# Designing a minibinder for a DUF493 protein

The target is a DUF493 domain-containing protein from Aliarcobacter thereius, and the binder is a 71-residue helical miniprotein.

Target sequence: MIDLNQHKLELEYPCSWEYKLVVLENCNVKQIVKQIILEREHNIKESRTSSKGKFKSYTLKMLVHSDDDRTEIFKILGEHKEIKMVL

Starting binder: QRRKREIKILKEQGREYLTRMQALINQLKISDSILKKFDEVAKAFEDGNPDDDSFKSLQDEIIEAIMSQDD

A model of the two together, with the target as the first chain:
């Protein structure tokens, strides 16, 4: 298994970043994202639905301004009760 | 310059996704085929020769596994 945790990302900010979100299919993902990133410009695109239809995946694309900004958004998304998983 | 920066961002995005997928693999019962594919994709990134098609296929399989867990 490769030890990926030792690789430090080399990003020049600001840059466009994508988060993959898995949520319940009846979830208002646009409202949830607005609660987290407020007035920040972004794009949300639906990707897949689970085979039994309980879950949907989305791609959130947005501009991030620093390592702290990028990781804080990841943390808040992952802590949201209606988001099953963020990637 | 702009194209070169965009390629770097895509590569770093890929590295971040691999790190996060590895964490999920440790938490989930993921099939042996996905584990084998993850190792192949991760090695390609380590060697500096990533394959976009294999990466996208792995990403899709991980998302499907996450969604299937409690479906």
């Amino acid at each position: 298994m490769i030890d990926l945790n030792q690789h430090k990302l080399e990003l020049e900010y600001p840059c466009s970043w994508e988060y993959k979100l898995v949520v319940l299919e009846n979830c208002n993902v646009k409202q949830i994202v607005k609660q987290i990133i407020l007035e920040r410009e972004h794009n949300i695109k639906e990707s897949r639905t689970s085979s039994k239809g309980k879950f949907k995946s989305y791609t959130l694309k947005m501009l991030v301004h620093s390592d702290d900004d990028r990781t804080e958004i990841f943390k808040i998304l992952g802590e949201h009760k209606e988001i099953k998983m963020v990637l | 310059q702009r194209r070169k920066r965009e390629i770097k961002i895509l590569k770093e995005q890929g590295r971040e996704y691999l790190t996060r997928m590895q964490a999920l693999i440790n938490q989930l019962k993921i099939s042996d085929s996905i584990l084998k594919k993850f190792d192949e994709v991760a090695k390609a990134f380590e060697d500096g020769n990533p394959d976009d098609d294999s990466f996208k296929s792995l990403q899709d399989e991980i998302i499907e596994a996450i969604m299937s867990q409690d479906d």

The site spans the target's N-terminal loop (Ile2 to Pro14), its strands (including Trp17, Lys20, Arg48, Met85 and Leu87), helical Arg70 and Phe74, and a loop from Ser50 to Lys54. Binder helices 1 and 3 and the tail make most of the contacts. All structures and outcomes here are model predictions, untested by experiment.

## 1. D60W, D70V

Binder Asp60 and Asp70 form salt bridges with target Arg48 and Lys84, respectively. The mutant ranks worse than the start, which remains the running best. Trp60 lies against target Ser47 and Arg48, and Val70 against Phe55, but this packing probably cannot repay the lost charge pairs.

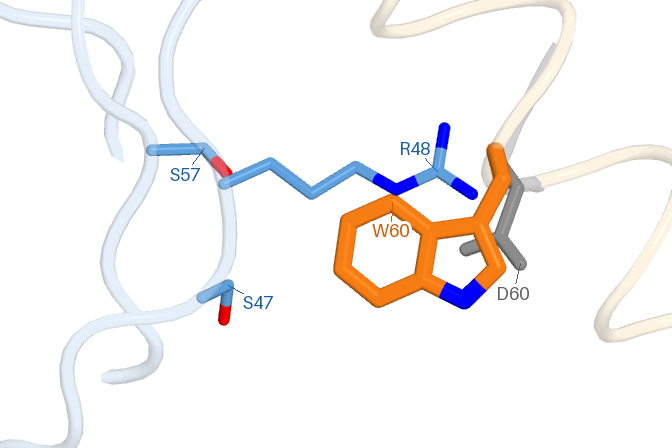
D60W beside target Ser47, Arg48 and Ser57, with the old side chain gray, the new one orange and target residues blue. In every panel, a dashed line is a polar contact in that particular model; a bond that most other predictions lack is treated as absent in the text.

## 2. Y17M, K43Q

Binder Tyr17 hydrogen-bonds to the backbone of target Glu18 and touches Lys20 and Leu87, while Lys43 grazes target Ile2. The pair is predicted to be helpful and is kept. Met17 rests on target Glu18 and Lys20, and Gln43 has no steady partner. Flexible methionine may let the helices settle closer, since binder Gln59 now reaches target Lys20.

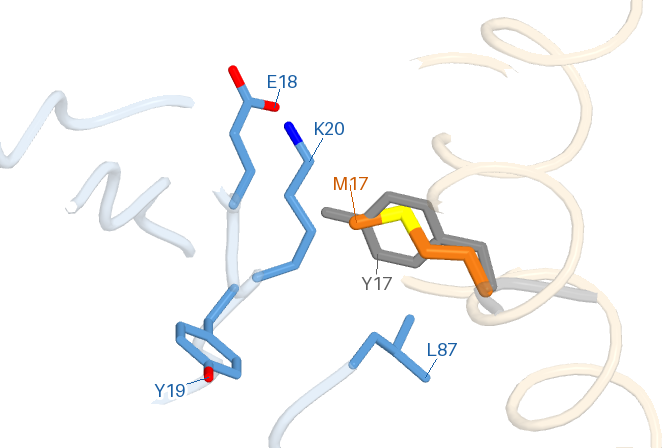
Y17M beside target Glu18, Lys20 and Leu87.

## 3. E16Y, L18D, A42M, D71Q

Binder Glu16 pairs with target Arg70, Leu18 and Ala42 touch target Leu4 and Ile2, and Asp71 hydrogen-bonds to the target's Ser50 loop. This mutant badly underperforms the running best in silico and cannot be placed reliably. Removing a salt bridge and putting charge against a leucine are plausible causes.

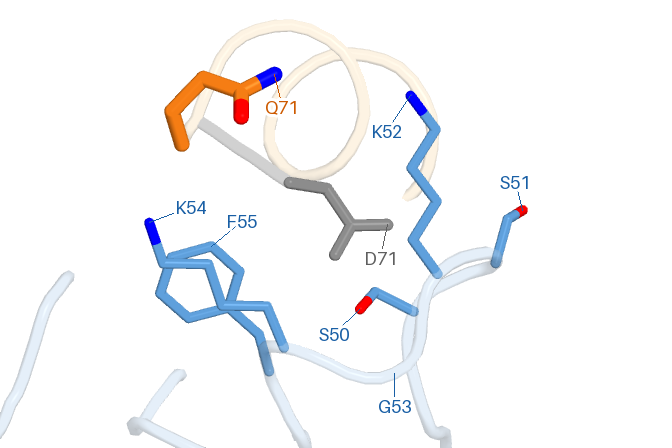
D71Q, laid onto the earlier pose, beside target Ser50 to Phe55.

## 4. Q13K, D71Y

Binder Gln13 hydrogen-bonds to the backbone of target Glu18, and Asp71 holds the target's Ser50 loop. The substitutions are predicted to be very harmful. Lys13 retains only contact with target Trp17, and Tyr71 merely brushes target Lys54. Losing hydrogen bonds at two separate sites likely loosens the complex.

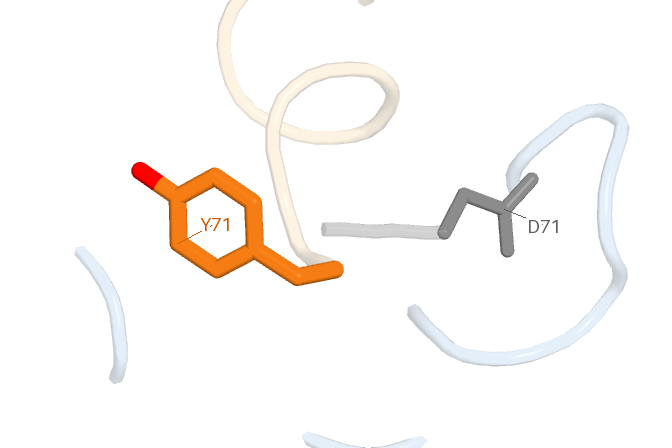
D71Y, with the old binder laid onto the new pose and no target residue close enough to draw.

## 5. Q13N, F38W, Q59R, I66V

Binder Gln13 bonds to target Glu18, Phe38 touches target Leu4, Gln59 meets target Lys20, and Ile66 covers target Val22, Lys84 and Met85. The mutant ranks better and becomes the running best.

Asn13 preserves the backbone bond, Trp38 and Arg59 keep the same partners, and Val66 loses target Val22. Binder Met21 gains target Leu87, suggesting helpful repacking. The contacts single out no substitution, and Arg59 even sits near a like charge.

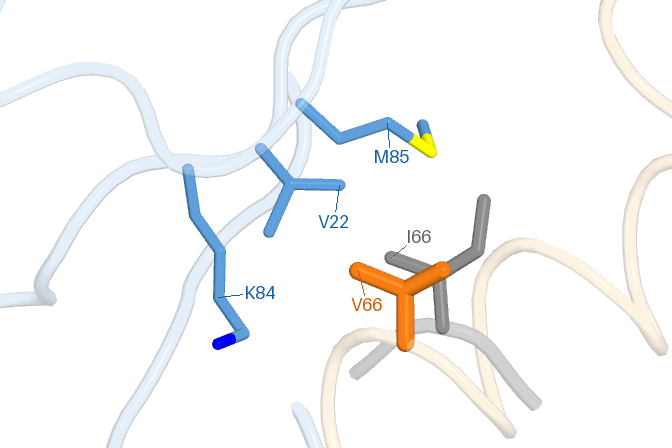
I66V beside target Val22, Lys84 and Met85.

## 6. L18W, R59E

Binder Leu18 rests on target Leu4, and Arg59 on target Lys20. The result ranks far worse. Trp18 moves to target Met1, Ile2 and Asp3, while Glu59 hardly reaches Lys20 despite their opposite charges. The bulky indole may displace helix 1, whose Arg5 and Ile9 lose contacts.

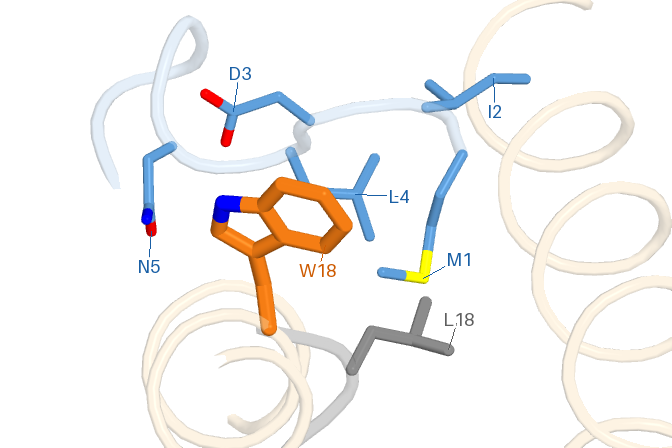
L18W beside target Met1 to Asn5, with the old binder laid onto the new pose.

## 7. R15W, R20L

Binder Arg15 lies against target Leu4 and His7, and Arg20 against target Phe74 and Leu87. Replacing both is predicted to be very harmful, and no dependable pose emerges to explain why. Added hydrophobicity alone seems insufficient, even beside nonpolar partners.

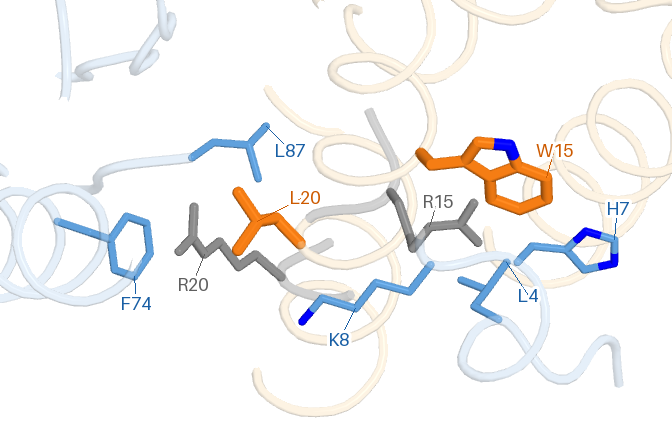
R15W and R20L with target Leu4, His7, Phe74 and Leu87.

## 8. R5L, K8R, E12D, R15E

Binder Arg5 and Lys8 hydrogen-bond to the backbone of the target's N-terminal loop, while binder Glu12 and Arg15 pack along it. In silico, the mutant underperforms by a wide margin. Leu5 disengages, Arg8 trades its backbone bond for a salt bridge with target Glu12, and Asp12 and Glu15 keep only target Leu11 and His7, respectively. A poorer hold on this loop is the likely cost.

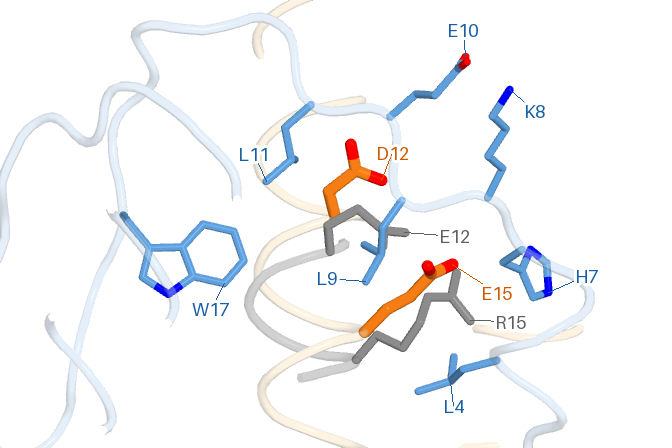
E12D and R15E with target Leu4, His7, Leu9 and Leu11.

## 9. I9L, E12K, N13S, T19A

Binder Ile9 touches target Cys15 and Trp17, and binder Glu12 touches target Leu9 and Leu11. Asn13 bonds to target Glu18, and Thr19 skims target Leu4. This combination ranks worse. Leu9 adds target Leu11 and Ala19 changes little, but Ser13 lacks the backbone bond and Lys12 approaches positive target Arg70. Either defect could contribute.

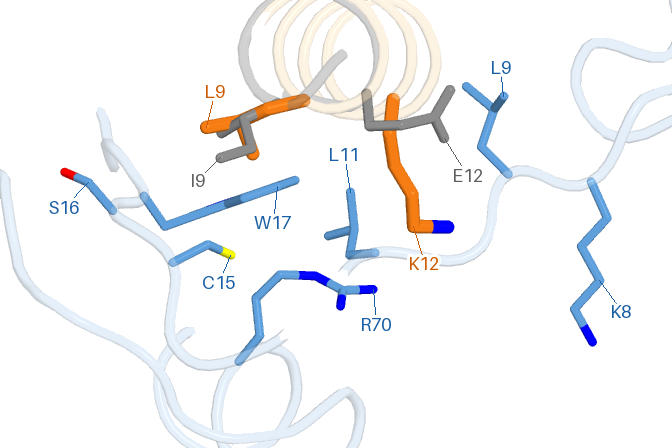
E12K and I9L with target Leu11, Cys15, Trp17 and Arg70.

## 10. M17F, L24E, E46Q, D60N

Binder Met17 spans target Glu18, Lys20 and Leu87. Leu24 and Glu46 touch target Met85 and Leu4, and Asp60 pairs with target Arg48. The set is predicted to be harmful. Gln46 gains a backbone bond to target Asp3, but Phe17 keeps only Leu87, and Glu24 and Asn60 nearly lose their partners. The lost packing and salt bridge probably outweigh the gains.

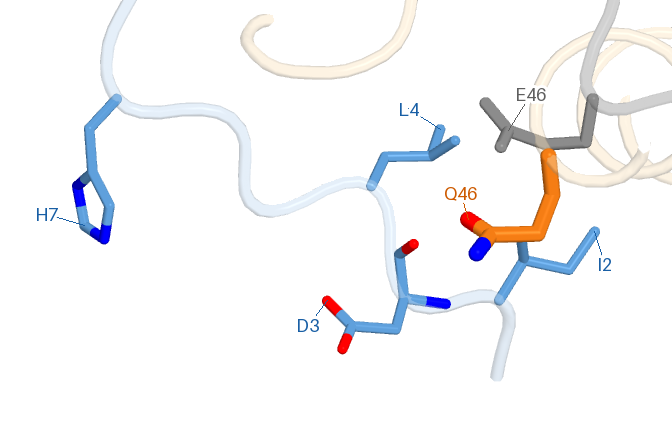
E46Q beside target Ile2, Asp3, Leu4 and His7.

## 11. K8Q, R15F, E64H, V66Y

Binder Lys8 bonds to target Glu10, and Arg15 touches target Leu4 and His7. Glu64 grazes target Ser50 and Ser51, while Val66 meets target Lys84 and Met85. The mutant ranks far worse, and its pose shifts. His64 gains target Arg48 and Tyr66 adds target Val22, but Gln8 and Phe15 disengage. Helix 3 may be gaining contact at helix 1's expense.

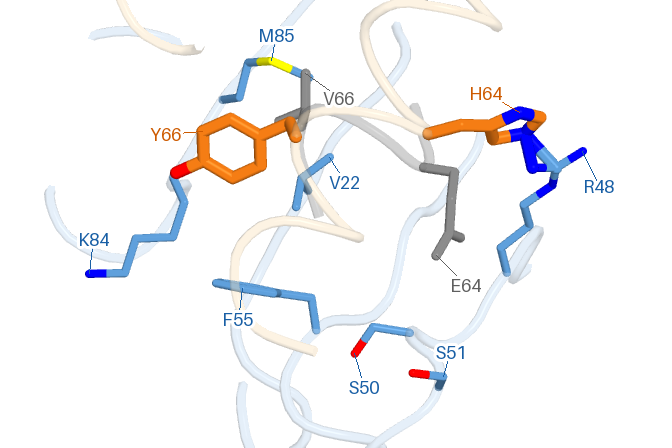
V66Y and E64H with target Val22, Arg48, Lys84 and Met85.

## 12. L24G, D39P

Binder Leu24 covers target Met85, and Asp39 only brushes target Ile2. Severe underperformance follows in silico, without a trustworthy pose. Glycine and proline both tend to destabilize helices, so the binder's own fold may suffer.

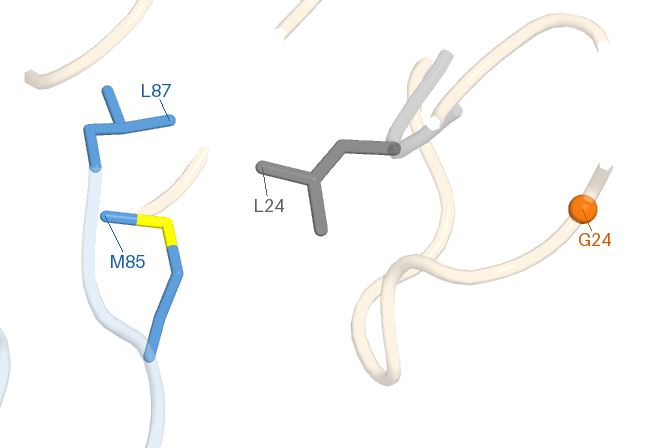
L24G, laid onto the earlier pose, beside target Met85 and Leu87.

## 13. R20H, I62F

Binder Arg20 touches target Phe74 and Leu87, whereas Ile62 has no lasting target contact. The mutant outperforms the running best in silico and replaces it. His20 keeps both partners, and Phe62 reaches target Met85 and Leu87. The phenyl ring plausibly fills out this hydrophobic patch, while histidine may ease repulsion near target Arg70.

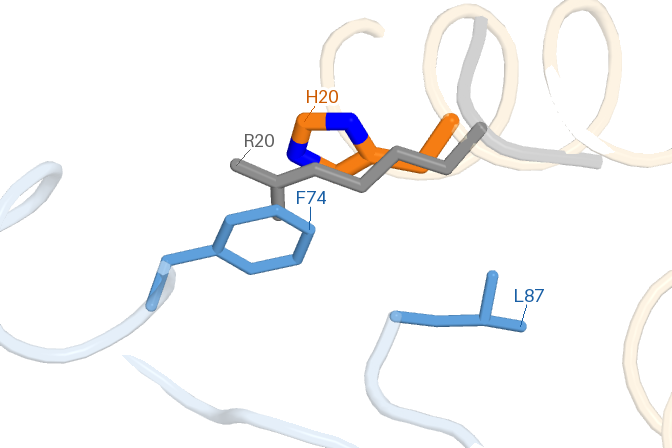
R20H beside target Phe74 and Leu87.

## 14. R5F, N13R, L18F, L35F

Binder Arg5 now skims target Glu12 to Pro14, Asn13 bonds to target Glu18, and Leu18 and Leu35 touch target Leu4 and Met1. Together the substitutions are predicted to be very harmful. With no reliable pose, crowding at binder positions 13 and 18 is only a guess.

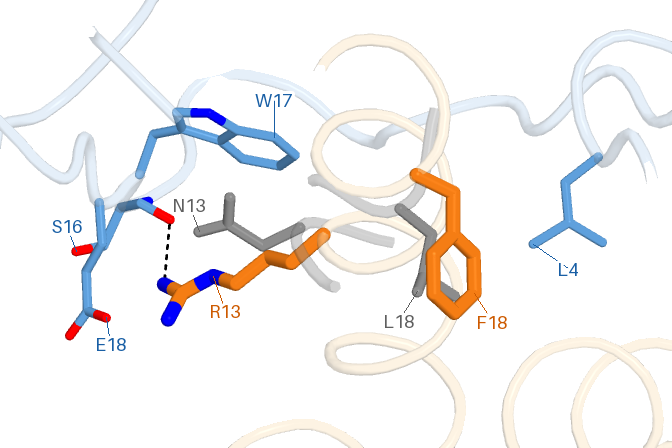
N13R and L18F with target Leu4, Trp17 and Glu18.

## 15. R5K, H20F, M21D, D70W

Binder Arg5 lightly meets the target's N-terminal loop, His20 and Met21 share target Leu87, and Asp70 pairs with target Lys84. The mutant ranks far worse, and its placement is uncertain. Aspartate in a hydrophobic patch and a lost salt bridge are both likely liabilities.

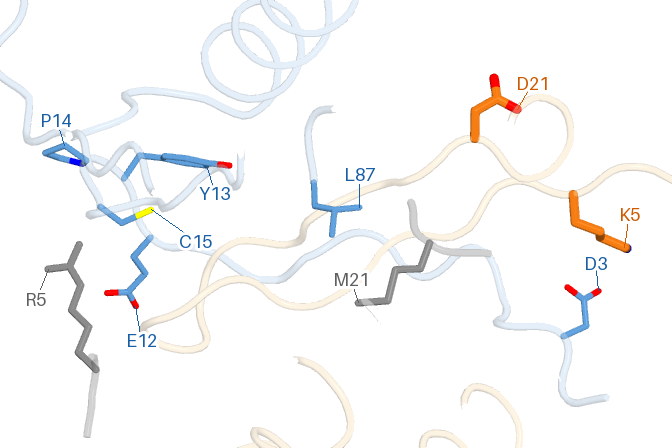
R5K and M21D, laid onto the earlier pose, with target Glu12, Pro14 and Leu87.

## 16. M17Y, L18Y, L24W, E64D

Binder Met17 contacts target Glu18, Lys20 and Leu87. Leu18 and Leu24 touch target Leu4 and Met85, and Glu64 grazes target Arg48. This design greatly underperforms in silico.

The aromatics keep those partners, Tyr17 adds a backbone bond to Glu18, and Asp64 forms a salt bridge with Arg48. However, binder Ile9, Leu35 and Trp38 lose contacts, suggesting that the larger rings disturb packing elsewhere.

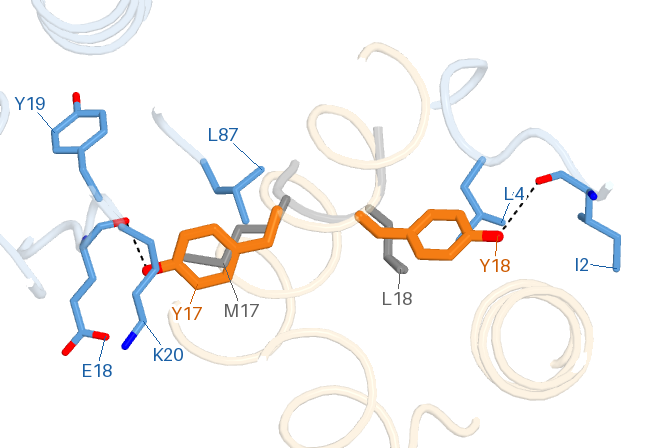
M17Y and L18Y with target Leu4, Glu18, Lys20 and Leu87.

## 17. R15L, T19I, E64Q, S68A

Binder Arg15 touches target Leu9, Thr19 and Glu64 barely reach target Leu4 and Arg48, and Ser68 has no steady partner. The substitutions are predicted to be helpful and are kept. Leu15 covers target Leu4, His7 and Leu9, Ile19 joins it on Leu4, and Gln64 rests on Arg48. Ala68 stays out of contact. A better nonpolar fit around target Leu4 probably contributes.

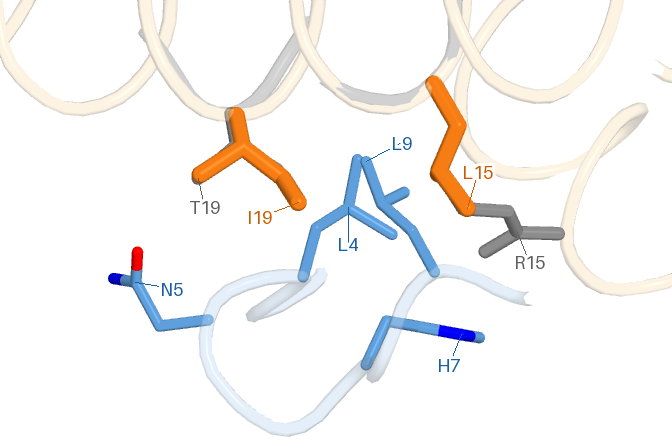
R15L and T19I with target Leu4, His7 and Leu9.

## The final design

Mutant 17 is the overall best and ranks far better than the start. It carries Q13N, R15L, Y17M, T19I, R20H, F38W, K43Q, Q59R, I62F, E64Q, I66V and S68A.

Final binder: QRRKREIKILKENGLEMLIHMQALINQLKISDSILKKWDEVAQAFEDGNPDDDSFKSLRDEFIQAVMAQDD

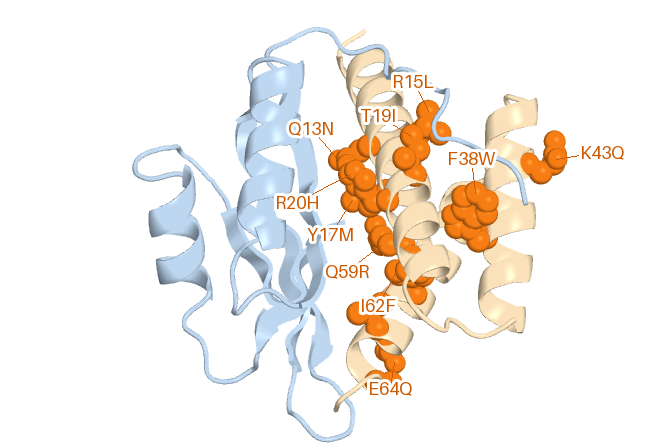
The final complex, with the target pale blue, the binder pale orange and side chains that differ from the start as orange spheres.

## What this target wants

Every mutant combines substitutions, so preferences at single positions are inferences.

The predictions favor close-fitting nonpolar side chains on two patches. Binder Leu15, Leu18, Ile19 and Trp38 surround target Leu4, while binder Met17, Met21, Leu24, Phe62 and Val66 cover target Met85 and Leu87. Nearby, binder His20 suits target Phe74.

They also favor polar anchors: an amide at binder position 13 for the backbone of target Glu18, binder Arg5, Lys8 and Glu12 along the target's N-terminal loop, and binder Asp71 for the Ser50 loop. Acids at binder positions 16 and 70 complement target Arg70 and Lys84.

The predictions disfavor mutants that remove these anchors or binder Asp60, put aromatics at binder positions 15, 18 or 24, place acids at 18, 21 or 24, or introduce glycine and proline into the helices.